Designing a nanobody against a cold-shock DNA-binding domain protein

The starting design is a nanobody that sits across the aromatic strand surface of a cold-shock DNA-binding domain protein and grips a neighboring loop. All structures here are computed, so every effect on binding is a prediction, not a measurement.

Target: MSTGTVKFYNSTKGFGFITKDDGGDLFFHISSVQGGEPNDGDKVEYELGEGPKGPCAINVKVTN

Starting design: QVQLVESGGALVQPGGSLRLSCAASGFTFSSHLMRWYRQAPGKEREWVAYIGPVGGGTSYEDSVKGRFTISRDDARNTVYLQMNSLKPEDTAVYYCAKDNYYSGGEEGLSWGQGTQVTVSS

A model of the two together, with the target as the first chain:
Amino acid sequence: MSTGTVKFYNSTKGFGFITKDDGGDLFFHISSVQGGEPNDGDKVEYELGEGPKGPCAINVKVTN
Amino acid sequence: QVQLVESGGALVQPGGSLRLSCAASGFTFSSHLMRWYRQAPGKEREWVAYIGPVGGGTSYEDSVKGRFTISRDDARNTVYLQMNSLKPEDTAVYYCAKDNYYSGGEEGLSWGQGTQVTVSS
């Protein structure tokens, strides 16, 4: 389990990026977010996923 | 209509450098995440790197990290892949790709025709 901050979320396209607390940025899709659409600046917990499109955040939960 | 046109592939010696370009048209380039893939002879196409729109970031497959750099020029609707310290295992057709659905697998990607990179002594 990892922590970070939503860098931005694009509601029209359904994706965004997380700034990881330990450095770097990570893609996420809204389908991986629990509890609805996040806002820019939200703190999140997430897990690192891997797939044919590269790394992504999964099981994303806004913590505050 | 979406078009992606890769260029810059060449024959180079090990240790050499190349810069690939992908000219995009038919969509609002600046708001899309763009990806590079490669396909070596006899292998499946594999992800290499992605770059988000403004405010997003970059990511790289482990074997190219530190050697390849993805970048974009939104004024020219172009994504780049700077490849340094090239090795024979980097030999492949390189493709840029645009996500049509930001969920799911590769079936939702639009592809260019590719550009051949050959690293050989």

Numbering is sequential along each chain, not an antibody scheme. Binder residues L33, Y50, P53 and Y102 cover the target's F8, F15, F17 and F27. Target K53 forms a salt bridge with binder D99 and hydrogen bonds with the CDR3 backbone. Each step mutates the incumbent, the best nanobody so far.

1. What does L33M+G55L+Y102P do? L33 rests on target F17 and F27, G55 grazes target K7 and F8, and Y102 lies against target K13, F15 and F27. Result: The variant is predicted to bind more weakly. M33 keeps both partners and L55 brushes target K7, but P102 only skims target H29 and K53. Losing the tyrosine's packing is a likely cause.

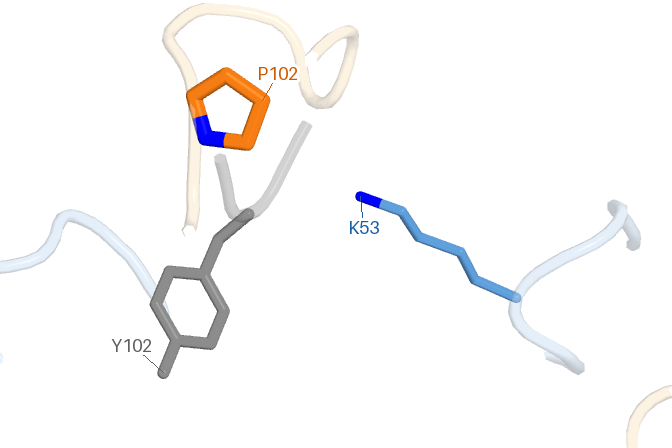
Y102P near target K53, with the old binder overlaid on the new pose, the old side chain gray, the new orange and the target blue. Here and below, any dashes link polar atoms that lie close in one sampled model; the text goes by what most predictions agree on, which may be fewer bonds.

2. How does G52M+G56R+S103D fare? Both glycines lightly touch target F17, G56 also skirts target K7, F8 and D25, and S103 contacts target H29 and K53. Result: This is expected to be a much weaker binder, with no reliable placement. CDR2 may lack room for two long side chains.

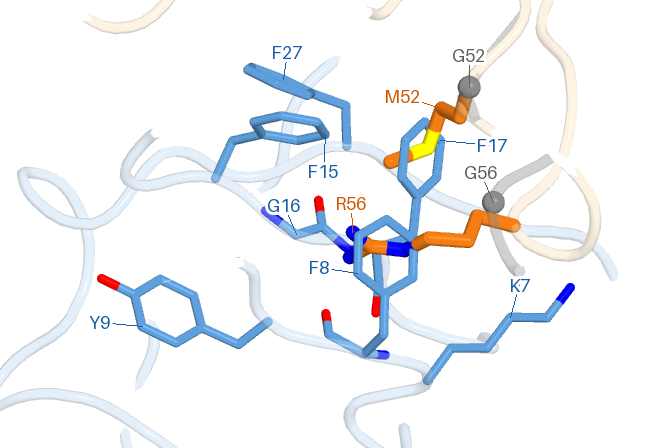
G56R and G52M overlaid on the earlier pose, near target K7, F8 and F17.

3. What about V54W+G57A+G104A? The old contacts are all faint: V54 with target F8, G57 with target F17 and D25, and G104 with target K53. Result: The design is predicted to bind far more weakly. Its position is uncertain, so contacts cannot explain the loss.

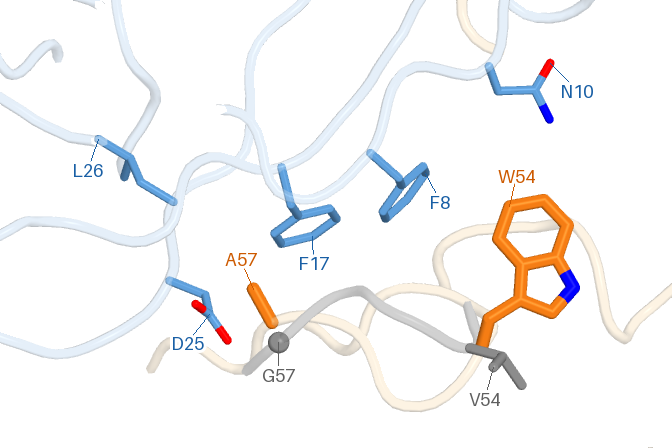
G57A and V54W overlaid on the earlier pose, near target F8, F17 and D25.

4. What follows from H32D+Y50W+G57W? H32 leans on target K13, and G57 grazes target F17 and D25. Y50 presses against target F17, F27 and P55, hydrogen bonding to the backbone of the last two. Result: A much weaker binder is expected, with no dependable pose. Tryptophan lacks tyrosine's hydroxyl, and two indole rings may crowd this surface.

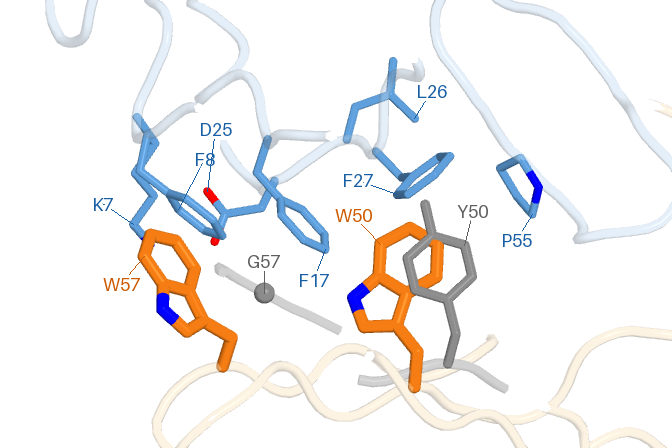
Y50W and G57W beside target F17, D25, F27 and P55.

5. Where does S31D+Y101T+G104Y lead? S31 brushes target K13 and F15, while Y101 bonds through its backbone to target K53, which G104 just reaches. Result: The variant is predicted to bind more tightly and becomes the incumbent. D31 and T101 keep the old contacts. Y104 nestles against target F27, F28, H29, S32, C56 and I58, hydrogen bonding to target S32 and the backbone of target H29 and A57. Filling this patch probably drives the gain, though the mutation is not tested alone.

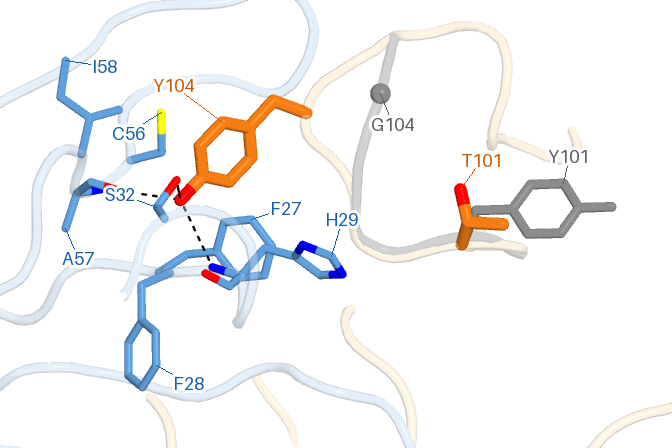
G104Y and Y101T with target F27, H29, S32, C56 and I58.

6. What happens with G55A+S59R+Y104S? G55 skims target K7 and F8, S59 grazes target P55, and Y104 fills the patch around target H29. Result: This design is predicted to bind much more weakly and cannot be placed reliably. Serine may be too small for that patch, although the CDR2 mutations could also contribute.

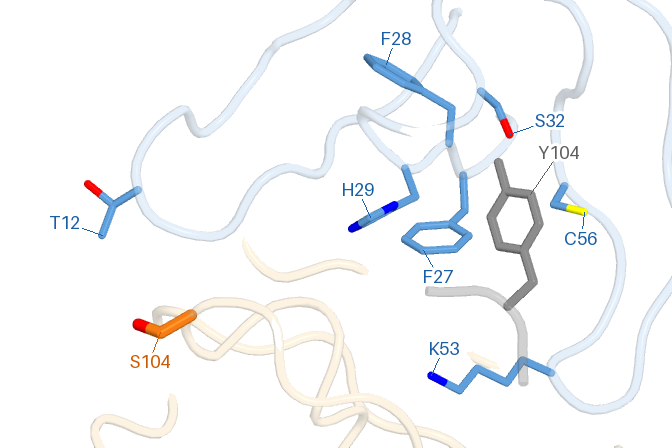
Y104S overlaid on the earlier pose, near target F27, H29, S32 and C56.

7. How does L33I+E106A+L109S compare? L33 sits on target F17 and F27, E106 on target P52, and L109 on target K53. Result: It is expected to be a weaker binder. I33 adds target F15, but A106 and S109 only brush target K53, and binder Y37 loses its hydrogen bond to the backbone of target P52. A looser hold on the loop plausibly outweighs the added contact.

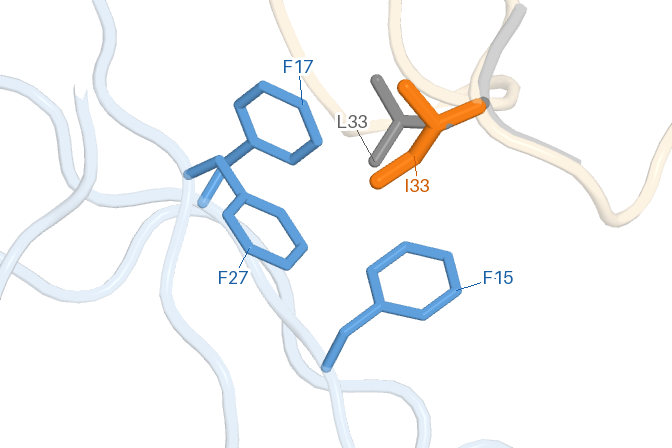
L33I beside target F15, F17 and F27.

8. What comes of D31W+G52F+P53M? D31 lightly touches target K13 and F15, G52 skims target F17, and P53 rests on target F8 and F15. Result: The nanobody is predicted to bind far more weakly, without a trustworthy pose. Replacing adjacent glycine and proline residues may reshape CDR2.

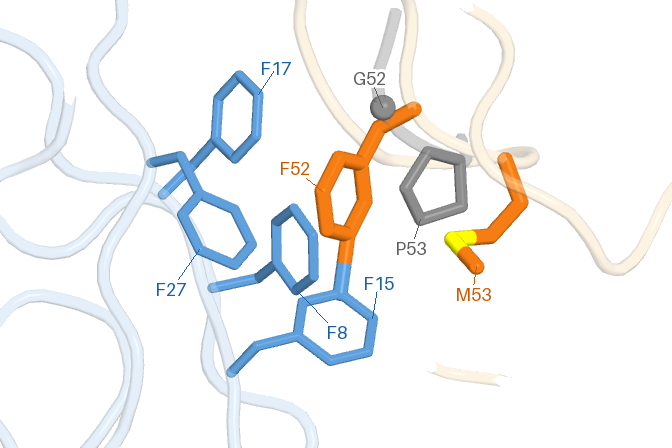
P53M and G52F beside target F8, F15, F17 and F27.

9. What is the effect of G57A+Y102E+G108V? G57 grazes target F17 and D25, Y102 covers target K13, F15 and F27, and G108 brushes target K53. Result: A much weaker binder is expected, and its placement is unresolved. Glutamate might complement the lysine, but a charge probably suits the two phenylalanines poorly.

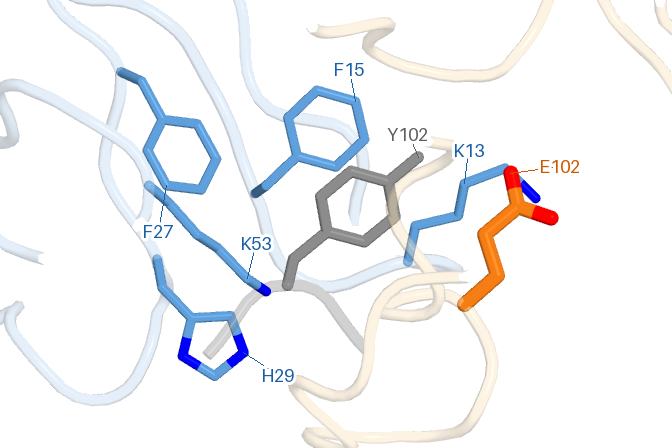
Y102E overlaid on the earlier pose, near target K13, F15 and F27.

10. And D31Y+Y50M+P53L? D31 skims target K13 and F15, Y50 spans target F17, F27, G54 and P55, and P53 meets target F8 and F15. Result: This variant is predicted to bind much more weakly, with no settled pose. Methionine offers neither the ring nor the hydrogen-bonding hydroxyl of Y50, which may explain part of the loss.

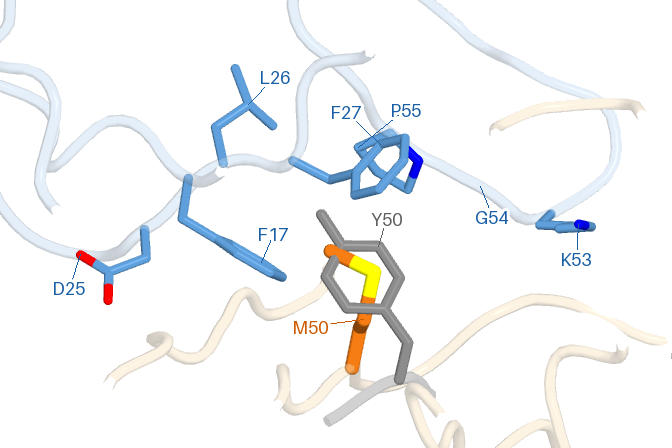
Y50M beside target F17, F27, G54 and P55.

11. What does G57S+S103T+Y104L bring? G57 just reaches target F17 and D25, S103 bonds through its backbone to target K53, and Y104 occupies the patch around target H29, S32 and C56. Result: It is expected to be a stronger binder and becomes the incumbent. S57 hydrogen bonds to target K7 and D25 and fits against target F17 and D25. T103 keeps the backbone bond and adds packing with target H29, while L104 retains packing only with target C56. The gains at 57 and 103 may offset the lost tyrosine contacts, but their shares cannot be separated.

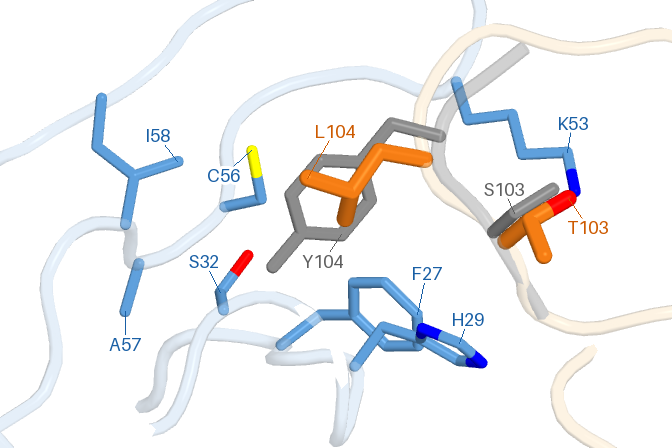
Y104L and S103T with target H29, S32, K53 and C56.

12. How does R35E+V54F+Y102F turn out? R35 lies against target K53 despite their like charges and hydrogen bonds to its backbone. V54 rests on target F8, and Y102 on target K13, F15 and F27. Result: The design is predicted to bind far more weakly and has no reliable pose. Glutamate removes the like-charge pairing, but its side chain cannot donate arginine's hydrogen bond, which may matter more.

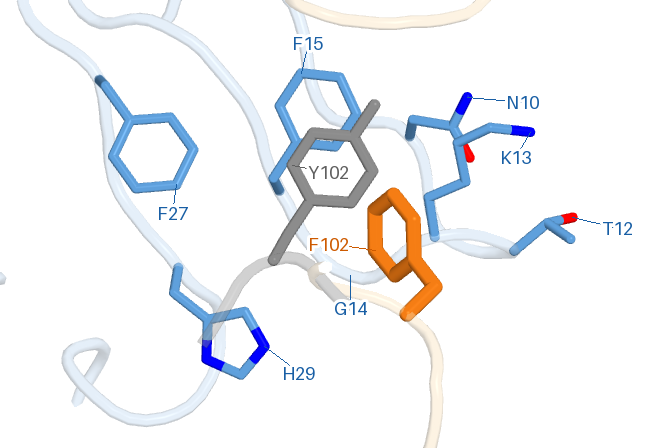
Y102F overlaid on the earlier pose, near target K13, F15 and F27.

13. What should we expect from P53I+D99Y+G105L? P53 contacts target F8 and F15, D99 pairs with target K53, and G105 grazes target P52. Result: This is expected to be a much weaker binder, with uncertain placement. Neutral tyrosine cannot preserve the salt bridge, one plausible cause.

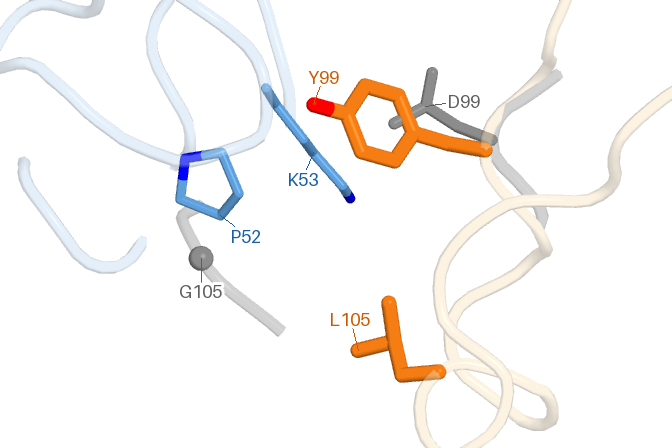
D99Y and G105L overlaid on the earlier pose, near target P52 and K53.

14. What does L33Q+Y50W+L109T change? L33 and Y50 share target F17 and F27, Y50 also holds target P55, and L109 flanks target K53. Result: The variant is predicted to bind much more weakly, and no dependable pose emerges. Polar replacements for the leucines may weaken packing, while Y50W again removes the hydroxyl.

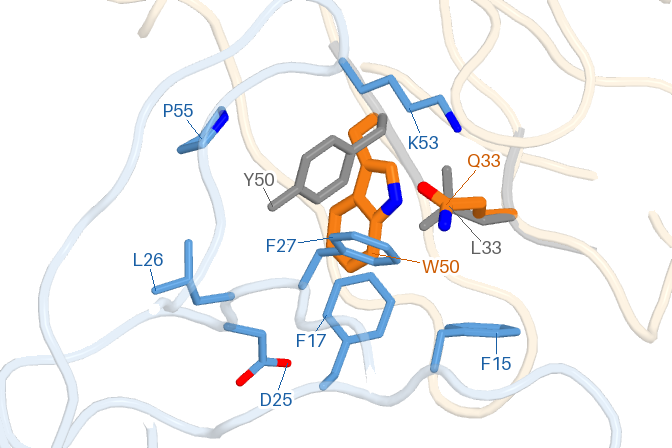
Y50W and L33Q overlaid on the earlier pose, near target F17, F27 and P55.

15. How about G52S+S57I+T103S? G52 skims target F17, S57 bonds to target K7 and D25, and T103 contacts target H29 and K53. Result: A much weaker binder is expected. S52 and I57 both press against target F17, and binder D99, S103 and E107 gain contacts with target K53. However, I57 loses serine's hydrogen bonds, S103 no longer packs against target H29, and binder Y50 loses its bonds to the target backbone. These losses seem to outweigh the additions.

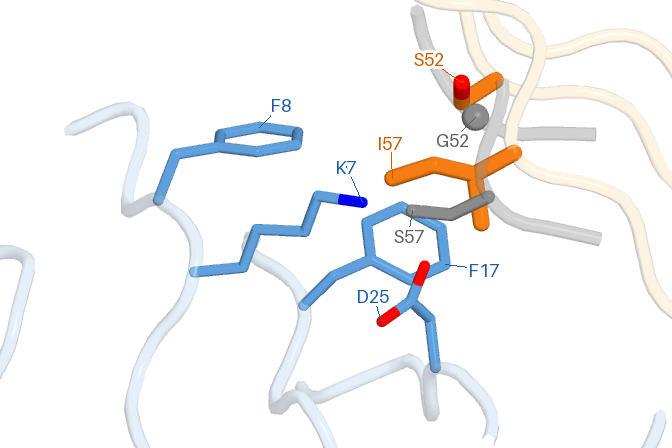
S57I and G52S beside target K7, F8, F17 and D25.

16. What happens with V54Y+T101G+E106D? V54 leans on target F8, while T101 bonds through its backbone to target K53, which E106 brushes. Result: It is predicted to bind far more weakly. With no reliable pose, contacts offer no explanation, though glycine might loosen CDR3.

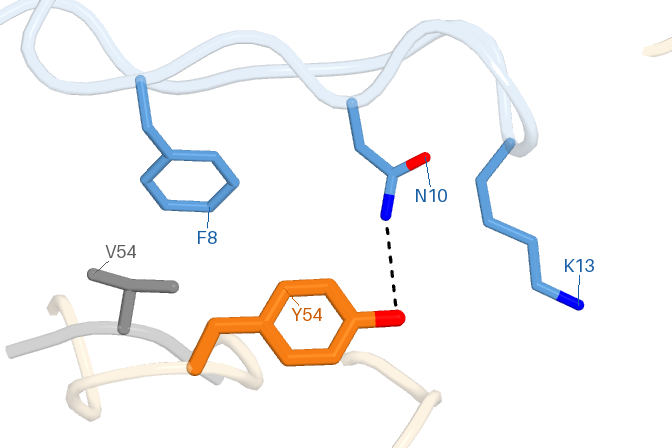
V54Y beside target F8, N10 and K13.

The best design comes from step 11 and carries S31D+G57S+Y101T+S103T+G104L relative to the start. It is predicted to bind far more tightly than the starting design, and its interface is modelled with confidence.

Final design: QVQLVESGGALVQPGGSLRLSCAASGFTFSDHLMRWYRQAPGKEREWVAYIGPVGGSTSYEDSVKGRFTISRDDARNTVYLQMNSLKPEDTAVYYCAKDNTYTLGEEGLSWGQGTQVTVSS

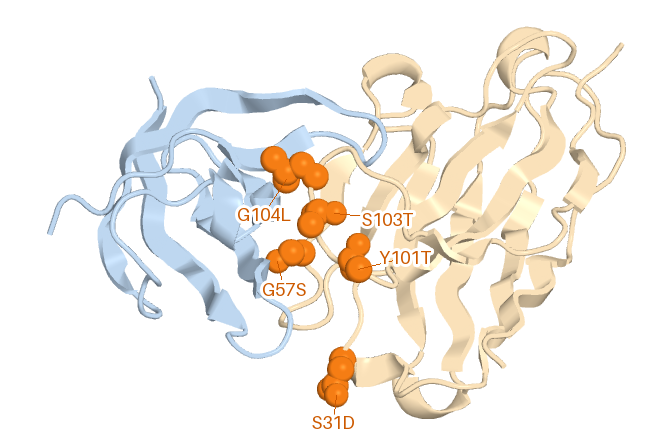
The final complex, with the target pale blue, the binder pale orange and side chains that differ from the start as orange spheres.

What does this target want from a binder? Over its phenylalanines, the predictions favor hydrophobic and aromatic cover from binder L33, Y50, P53, V54 and Y102, with Y50 also bonding to the target backbone. Around target P52 and K53, they favor keeping the binder's acidic D99, hydrogen-bond donors R35 and Y37, nonpolar W47 and L109, and backbone bonds at 101 and 103. They also favor a small hydroxyl side chain at binder 57, threonine at 103, and leucine or tyrosine at 104.

The predictions disfavor combinations that put bulk at binder G52, replace Y50, P53 or Y102, or loosen the grip on target K53. Because every step changes several residues together, each preference for a single position remains an inference.